# Side-chain replacements in a nanobody designed against a DUF736 domain-containing protein

Target, a DUF736 domain-containing protein: MANALGYVSETKTGFEGALAMMNLTAAIRIEKNAEKAADGQPDYRIFAGETSTEIGGGWLRKAKASGREYVSITLADPQIGPRKIYANLAPVKGKKGRHVILWNPRD

Starting nanobody, numbered sequentially along the chain: EVQLVESGGGLVQPGGSLTLSCAASGFTFSDSVMAWYRQAPGKKRELVAYILLGGTTDYMKSVKGRFTISRDNAKNSVYLQMNSLRAEDTAVYYCAAASVSRAKKYWGQGTLVTVSS

Computed backbone of the complex, before any changes:
Amino acid sequence: MANALGYVSETKTGFEGALAMMNLTAAIRIEKNAEKAADGQPDYRIFAGETSTEIGGGWLRKAKASGREYVSITLADPQIGPRKIYANLAPVKGKKGRHVILWNPRD
Amino acid sequence: EVQLVESGGGLVQPGGSLTLSCAASGFTFSDSVMAWYRQAPGKKRELVAYILLGGTTDYMKSVKGRFTISRDNAKNSVYLQMNSLRAEDTAVYYCAAASVSRAKKYWGQGTLVTVSS
Repeated sequence: MANALGYVSETKTGFEGALAMMNLTAAIRIEKNAEKAADGQPDYRIFAGETSTEIGGGWLRKAKASGREYVSITLADPQIGPRKIYANLAPVKGKKGRHVILWNPRD
Repeated sequence: EVQLVESGGGLVQPGGSLTLSCAASGFTFSDSVMAWYRQAPGKKRELVAYILLGGTTDYMKSVKGRFTISRDNAKNSVYLQMNSLRAEDTAVYYCAAASVSRAKKYWGQGTLVTVSS
């Protein structure tokens, strides 16, 4: 039941916070991709650690039933492990601007 | 200035127990993911356990059931209770904080745990 991979808070340029998984704990930044040039490119770029290693991308989505916007992310880096990790940013009740990174297992 | 200060390491016989403590200052402790890492000589530093802001925990497979991470936000402290210690648990243990509000990770200096007859 505990699918949380970390927490982030909204910033002017995206989100930032902490990632926690059994393969990695790190600072994480999720930055709007202002240079998006093609439809296949992510809406957000994801960086981890002191060296700001790019570890994934994020996409703005709409939930089919509610129309609610949310950010989905994919983490794909050897530090994470051999497989991609899929997750969504979900609001934390009572904590304005704070989101939990919820694992979305697809495999 | 951010500080993470570990204590409680030492020499213990196999099957024994130790409690590690980490006192934190210089950041908002209650808004941080806390973790314990360890590094044995000649090996990579490995994540042992972490505890999230809401108290959810997880553990590396080899210590699950033997080690317990906990936190006390009032004392700005995180703990690692280590039971049923084995020689393979011998390592320098490091406290780490991944601050949500600062988007930064901090490390302590480490405390040595030696499990030997």

All structures and binding effects described here are computed predictions, not laboratory measurements.

Trial 1. With T56W and V100Y, the modelled complex seems much more loosely bound than that of the starting design, which remains the baseline. Binder V100, in CDR3, rests against target Y7, V8, G17 and R98, while T56, in CDR2, only grazes target A2. The variant has no reliable pose. Tyrosine may be too large for the valine's site, although the tryptophan could also be responsible.

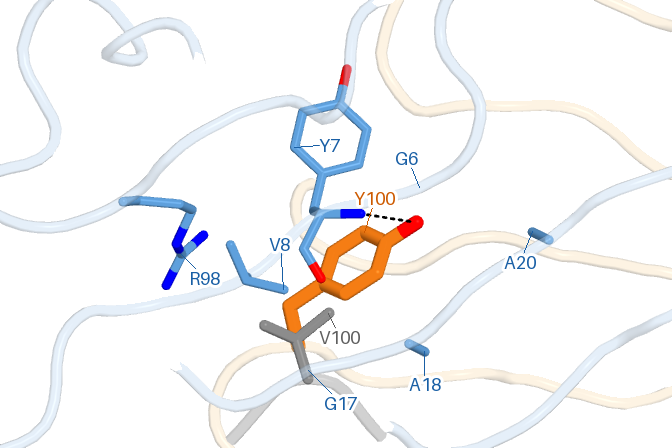
V100Y near target Y7, V8, G17 and R98, with the old side chain gray, the new one orange and target residues blue. Each close-up shows one of several predicted models, with close polar atoms joined by dashes; the text follows the consensus of the predictions, so the two can differ.

Trial 2. Carrying Y50G and K104F, the binder is predicted to hold the target far more loosely than the baseline does. Its Y50, in CDR2, lies against target A20, M21 and M22, whereas K104, in CDR3, hardly reaches target A27. The variant cannot be placed with confidence, plausibly because glycine leaves that nonpolar stretch uncovered.

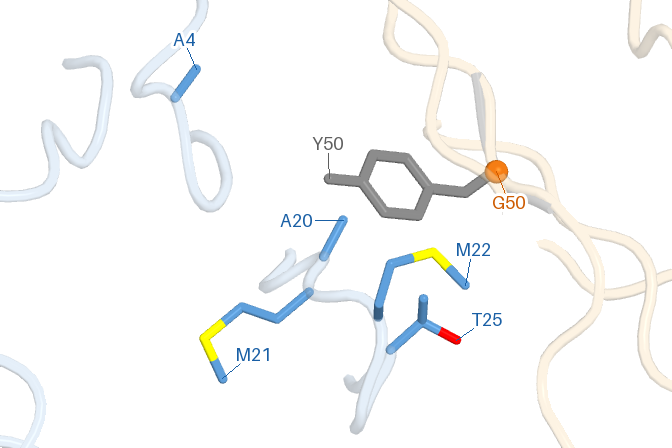
Y50G, superimposed on the baseline pose, beside target A20, M21 and M22.

Trial 3. Once L52S and G54D are introduced, binding is expected to increase relative to the baseline. Both lie in CDR2. Serine gives up the leucine's packing against target Y7, but D54, where glycine made only marginal contact, packs against that ring and hydrogen-bonds to both Y7 and the backbone of target M1. Binder Y50 gains a hydrogen bond to the backbone of target A20, while target T25 loses hydrogen bonds from binder Y37 and K105 and packing from L47. The new polar contacts appear to outweigh these losses, and both replacements enter the baseline.

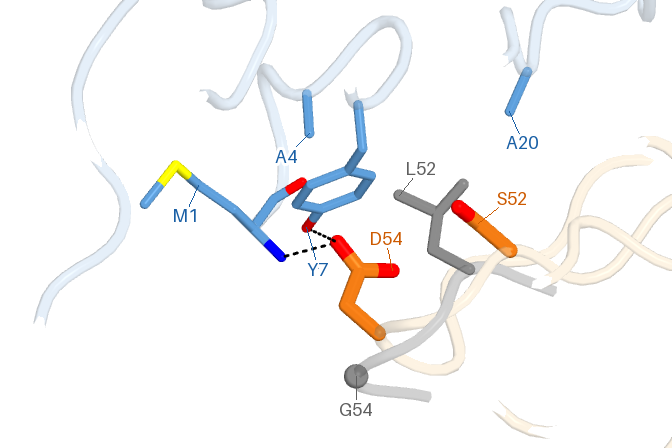
G54D and L52S with target M1, A4, Y7 and A20.

Trial 4. If the binder undergoes L53K and S99R, the complex is predicted to form much less readily. Baseline L53, in CDR2, leans on target Y7, and S99, in CDR3, skims target G17 and A18. No dependable pose emerges. Long cationic side chains may suit these largely nonpolar surroundings poorly, particularly with target R98 near the lysine.

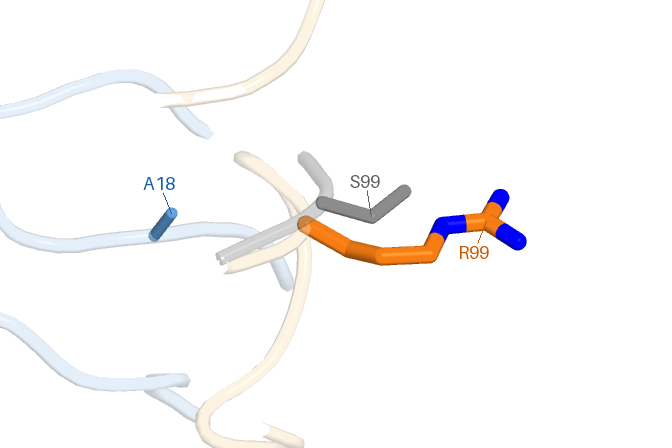
S99R, overlaid on the baseline pose, next to target A18.

Trial 5. With D58G and V100F, the computed complex appears far weaker than the baseline. Binder D58, in CDR2, contacts target M22, and V100 now sits against target Y7 and G17. The variant's placement is uncertain, but glycine presumably forfeits the methionine contact, and phenylalanine may crowd the valine's site.

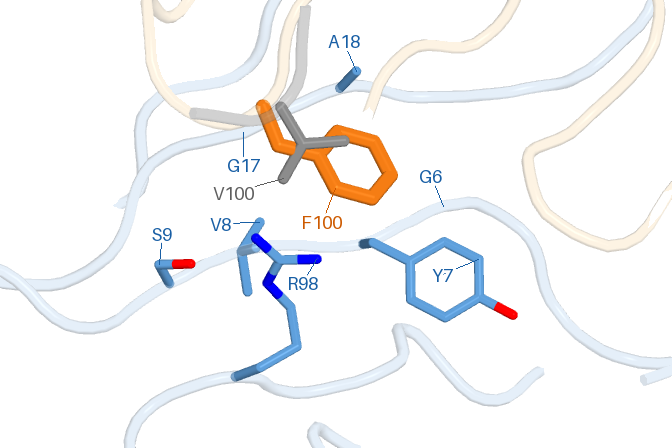
V100F, laid onto the baseline pose, among target Y7, V8, G17 and R98.

Trial 6. Bearing Y50F and V100W, the nanobody is predicted to bind much more loosely. Phenylalanine keeps the ring of binder Y50 but lacks the hydroxyl that probably bonds to the backbone of target A20. Tryptophan adds considerable bulk beside target Y7. Either could be the cause, and there is no trustworthy pose to distinguish them.

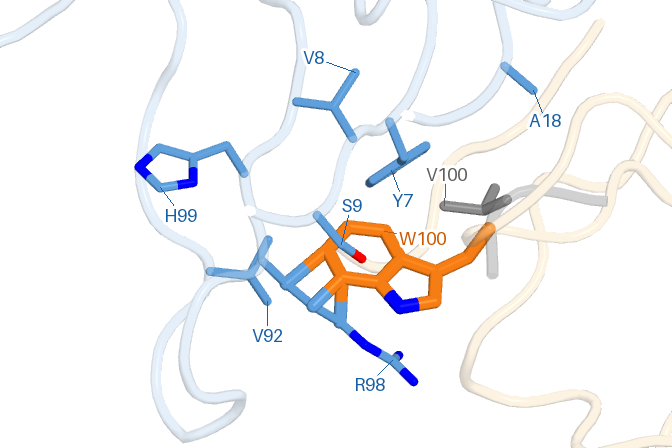
V100W with target Y7, V8, S9 and R98.

Trial 7. Once Y50F and D54F are made, binding is expected to fall sharply. Binder position 50 again loses its hydroxyl, and phenylalanine at 54 cannot reproduce the aspartate's hydrogen bonding to target M1 and Y7. The variant has no well-defined binding mode, so the importance of these polar groups is an inference.

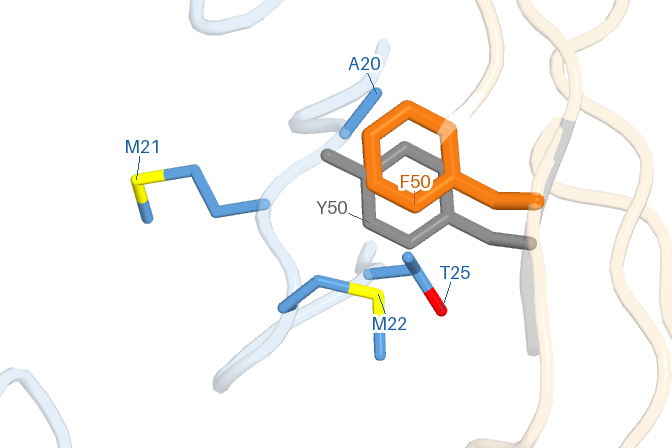
Y50F beside target A20, M21, M22 and T25.

Trial 8. If the binder takes Y50L and D54M, the modelled complex forms far less readily. Its L50 still contacts target M21 and M22 but loses both the packing and the backbone hydrogen bond at A20. Binder M54 lies against target Y7 without bonding to it or to M1. Nonpolar contact alone therefore seems insufficient at one or both positions.

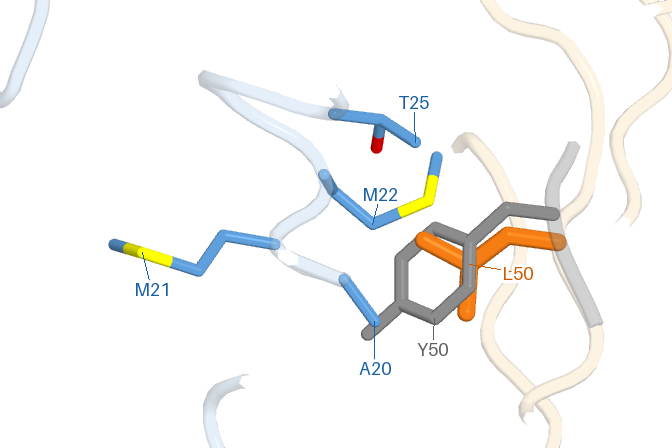
Y50L facing target A20, M21, M22 and T25.

Trial 9. With S99T and A103Q, both in CDR3, the predicted complex seems much more loosely bound. In the baseline, S99 brushes target G17 and A18, and A103 rests on target E16. Both replacements enlarge a small residue close to the target, which may leave too little room, but no reliable pose is available to confirm this.

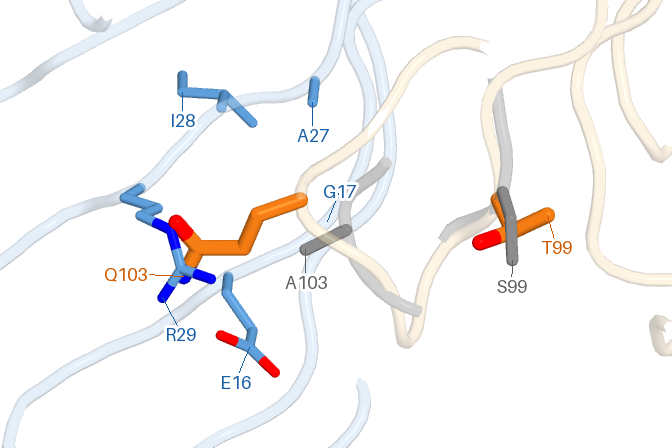
A103Q and S99T, superimposed on the baseline pose, near target E16, G17, A27 and R29.

Trial 10. Given G55S and V100F, the binder is computed to hold the target far more weakly. Its G55, in CDR2, makes no consistent target contact, although serine could alter the loop's shape. The variant cannot be positioned reliably, as with each earlier aromatic at binder position 100, suggesting limited space beside target Y7 and G17.

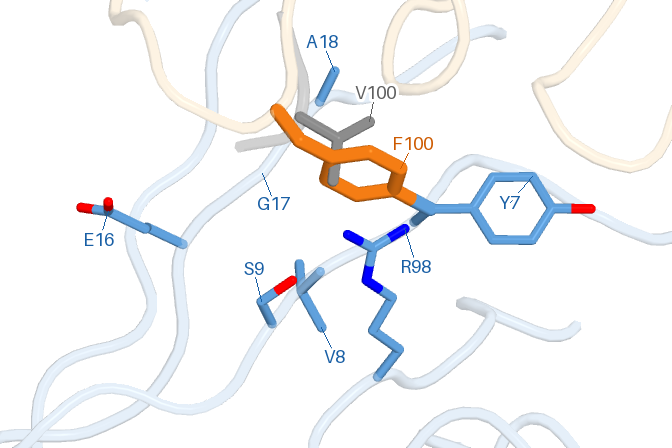
V100F near target Y7, V8, G17 and R98.

Trial 11. Once L53V and K104L are in place, binding is expected to drop far below the baseline. Valine is shorter than binder L53 and may fail to reach target Y7, while K104L removes a charge at the edge of the interface near target A27. Without a credible pose, the cause stays unresolved.

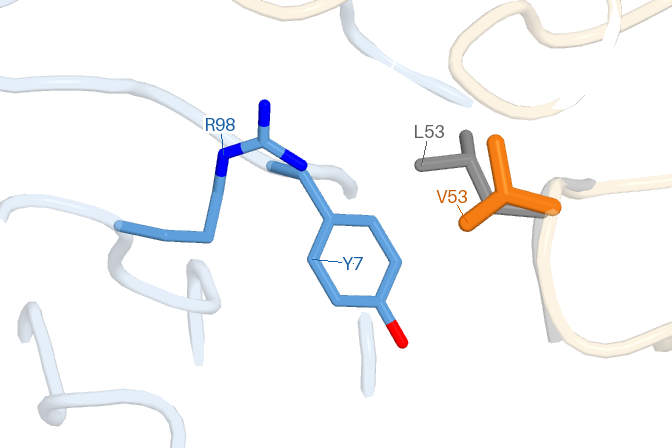
L53V, overlaid on the baseline pose, with target Y7 and R98.

Trial 12. If the binder undergoes D31W and Y59F, its complex is predicted to form much less readily. Binder D31, in CDR1, makes a salt bridge with target R98, whereas Y59, in CDR2, only grazes target M22. The variant's placement is uncertain, but loss of the charge pair is the likelier explanation.

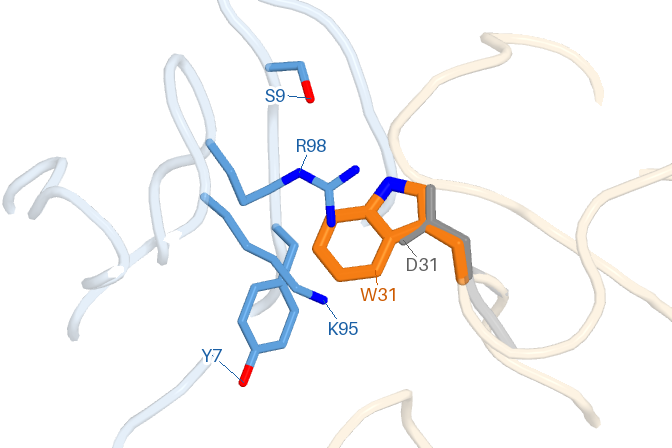
D31W, laid onto the baseline pose, near target Y7, S9, K95 and R98.

Trial 13. With S52L and V100I, the modelled complex seems far more loosely bound. The restored leucine packs against target Y7, and isoleucine keeps the valine's contacts with target Y7 and G17. Binder Y37, L47 and K105 recover their earlier interactions with target T25, but target A20 loses its packing with binder V33 and its backbone hydrogen bond with Y50. This largely reverses the shift in trial 3 and suggests that engaging A20 matters more than those T25 contacts, although neither replacement is isolated.

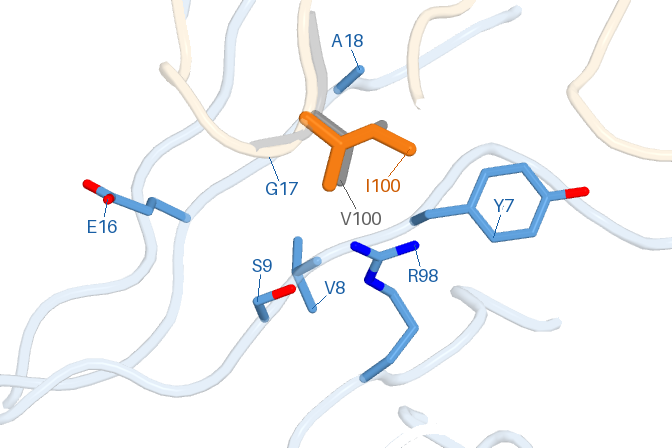
V100I among target Y7, V8, G17 and R98.

Trial 14. Carrying Y59F and A98I, the nanobody is predicted to bind much more tightly than the baseline. Its A98, in CDR3, scarcely reaches target A18 and A26, whereas I98 packs against the strand residues A18, T25, A26 and A27. Binder A103 also gains contact with target G17, while F59 remains as marginal to target M22 as the tyrosine. The contacts point to isoleucine filling space over small target side chains, although it is not tested alone. Both replacements join the baseline.

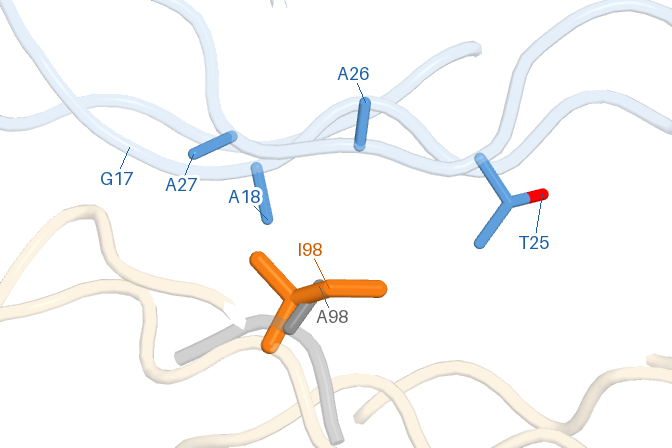
A98I with target G17, A18, T25, A26 and A27.

Trial 15. Once L53D and V100F are added, binding is expected to decrease greatly relative to the new baseline. There, binder L53 and V100 both lie against target Y7, and V100 also meets target R98. No dependable pose results. Aspartate puts a charge into a nonpolar contact, and phenylalanine may again be too bulky.

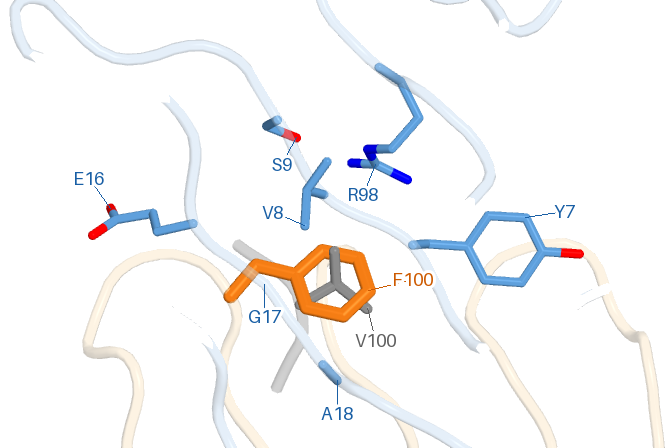
V100F beside target Y7, G17, A18 and R98.

Trial 16. If the binder takes D54W and D58Y, the computed complex forms far less readily. Its W54 touches target M1, Y7 and V92 but lacks the aspartate's hydrogen bonds, while Y58 keeps contact with target M22 and bonds to N23. Binder V33, Y37 and L47 gain interactions with target Y7, T25 and N23, respectively. However, binder L47 and Y50 lose their packing on target M22, as does I98 on target A26. The added contacts apparently fail to compensate for those displaced.

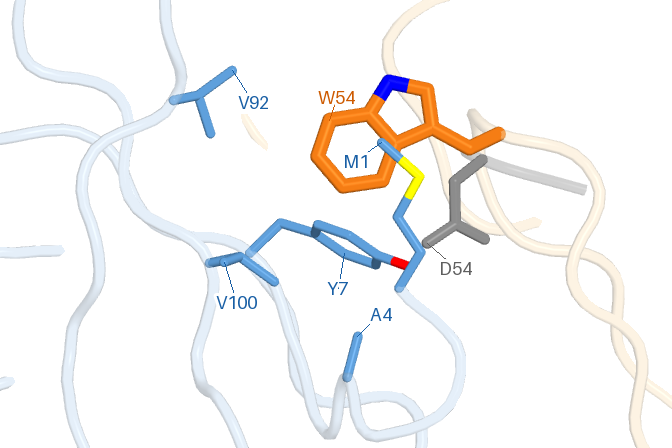
D54W with target M1, A4, Y7 and V92.

Trial 17. With T56F and I98Y, the predicted complex seems much weaker than the baseline. Binder T56 only skims target M1, while I98 fits against target A18 and T25 to A27. The variant cannot be placed confidently. A long, flat tyrosine may not fit where isoleucine does, though the added bulk at 56 could also contribute.

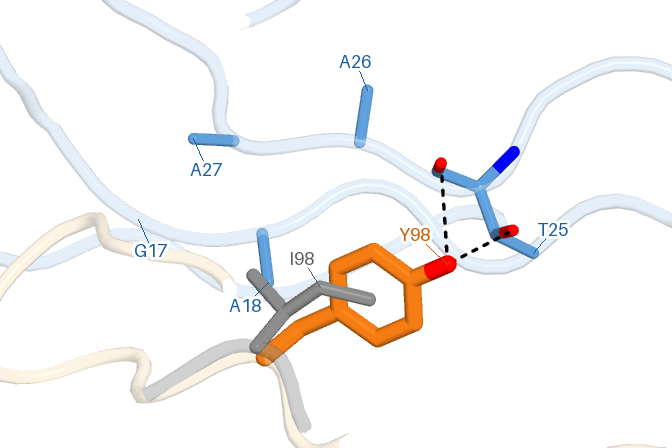
I98Y near target A18, T25, A26 and A27.

The best design is that of trial 14, which carries L52S, G54D, Y59F and A98I. Its interface is modelled with confidence, and it is predicted to bind far more tightly than the starting nanobody.

Final sequence: EVQLVESGGGLVQPGGSLTLSCAASGFTFSDSVMAWYRQAPGKKRELVAYISLDGTTDFMKSVKGRFTISRDNAKNSVYLQMNSLRAEDTAVYYCAAISVSRAKKYWGQGTLVTVSS

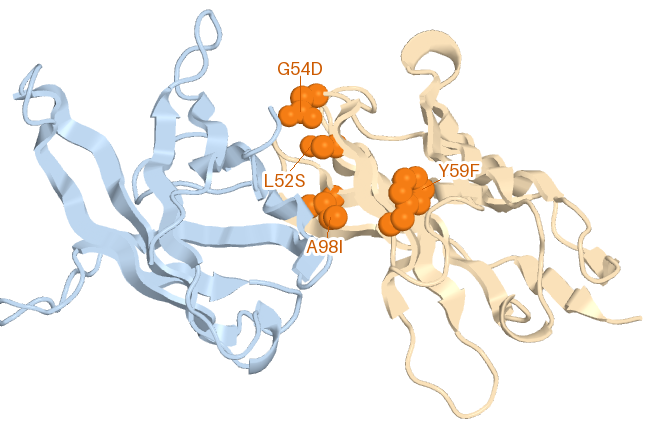
The final complex, with the target pale blue, the binder pale orange and the side chains that differ from the start as orange spheres.

The predictions favor a binder that combines closely fitted nonpolar side chains with specific polar contacts. In CDR3, they favor isoleucine at 98 over target A18 and T25 to A27, valine at 100 against target Y7 and R98, and small residues at 99 and 103. In CDR2, they favor tyrosine at 50, covering target A20 to M22 and bonding to the A20 backbone, and leucine at 53 against target Y7. Aspartate at 54, accompanied by serine at 52, supplies hydrogen bonds to target M1 and Y7. Around these, binder D31 pairs with target R98, V33 meets target A20, L47 and D58 meet target M22, and Y37 and K105 bond to the backbone of target T25.

The predictions disfavor variants with aromatics at binder position 100, tyrosine at 98, hydrophobic residues at 54, shorter or charged residues at 53, or loss of the Y50 hydroxyl or the D31 charge. Because every trial pairs two replacements, these preferences are inferences, best supported where they recur, at positions 50, 53, 54 and 100.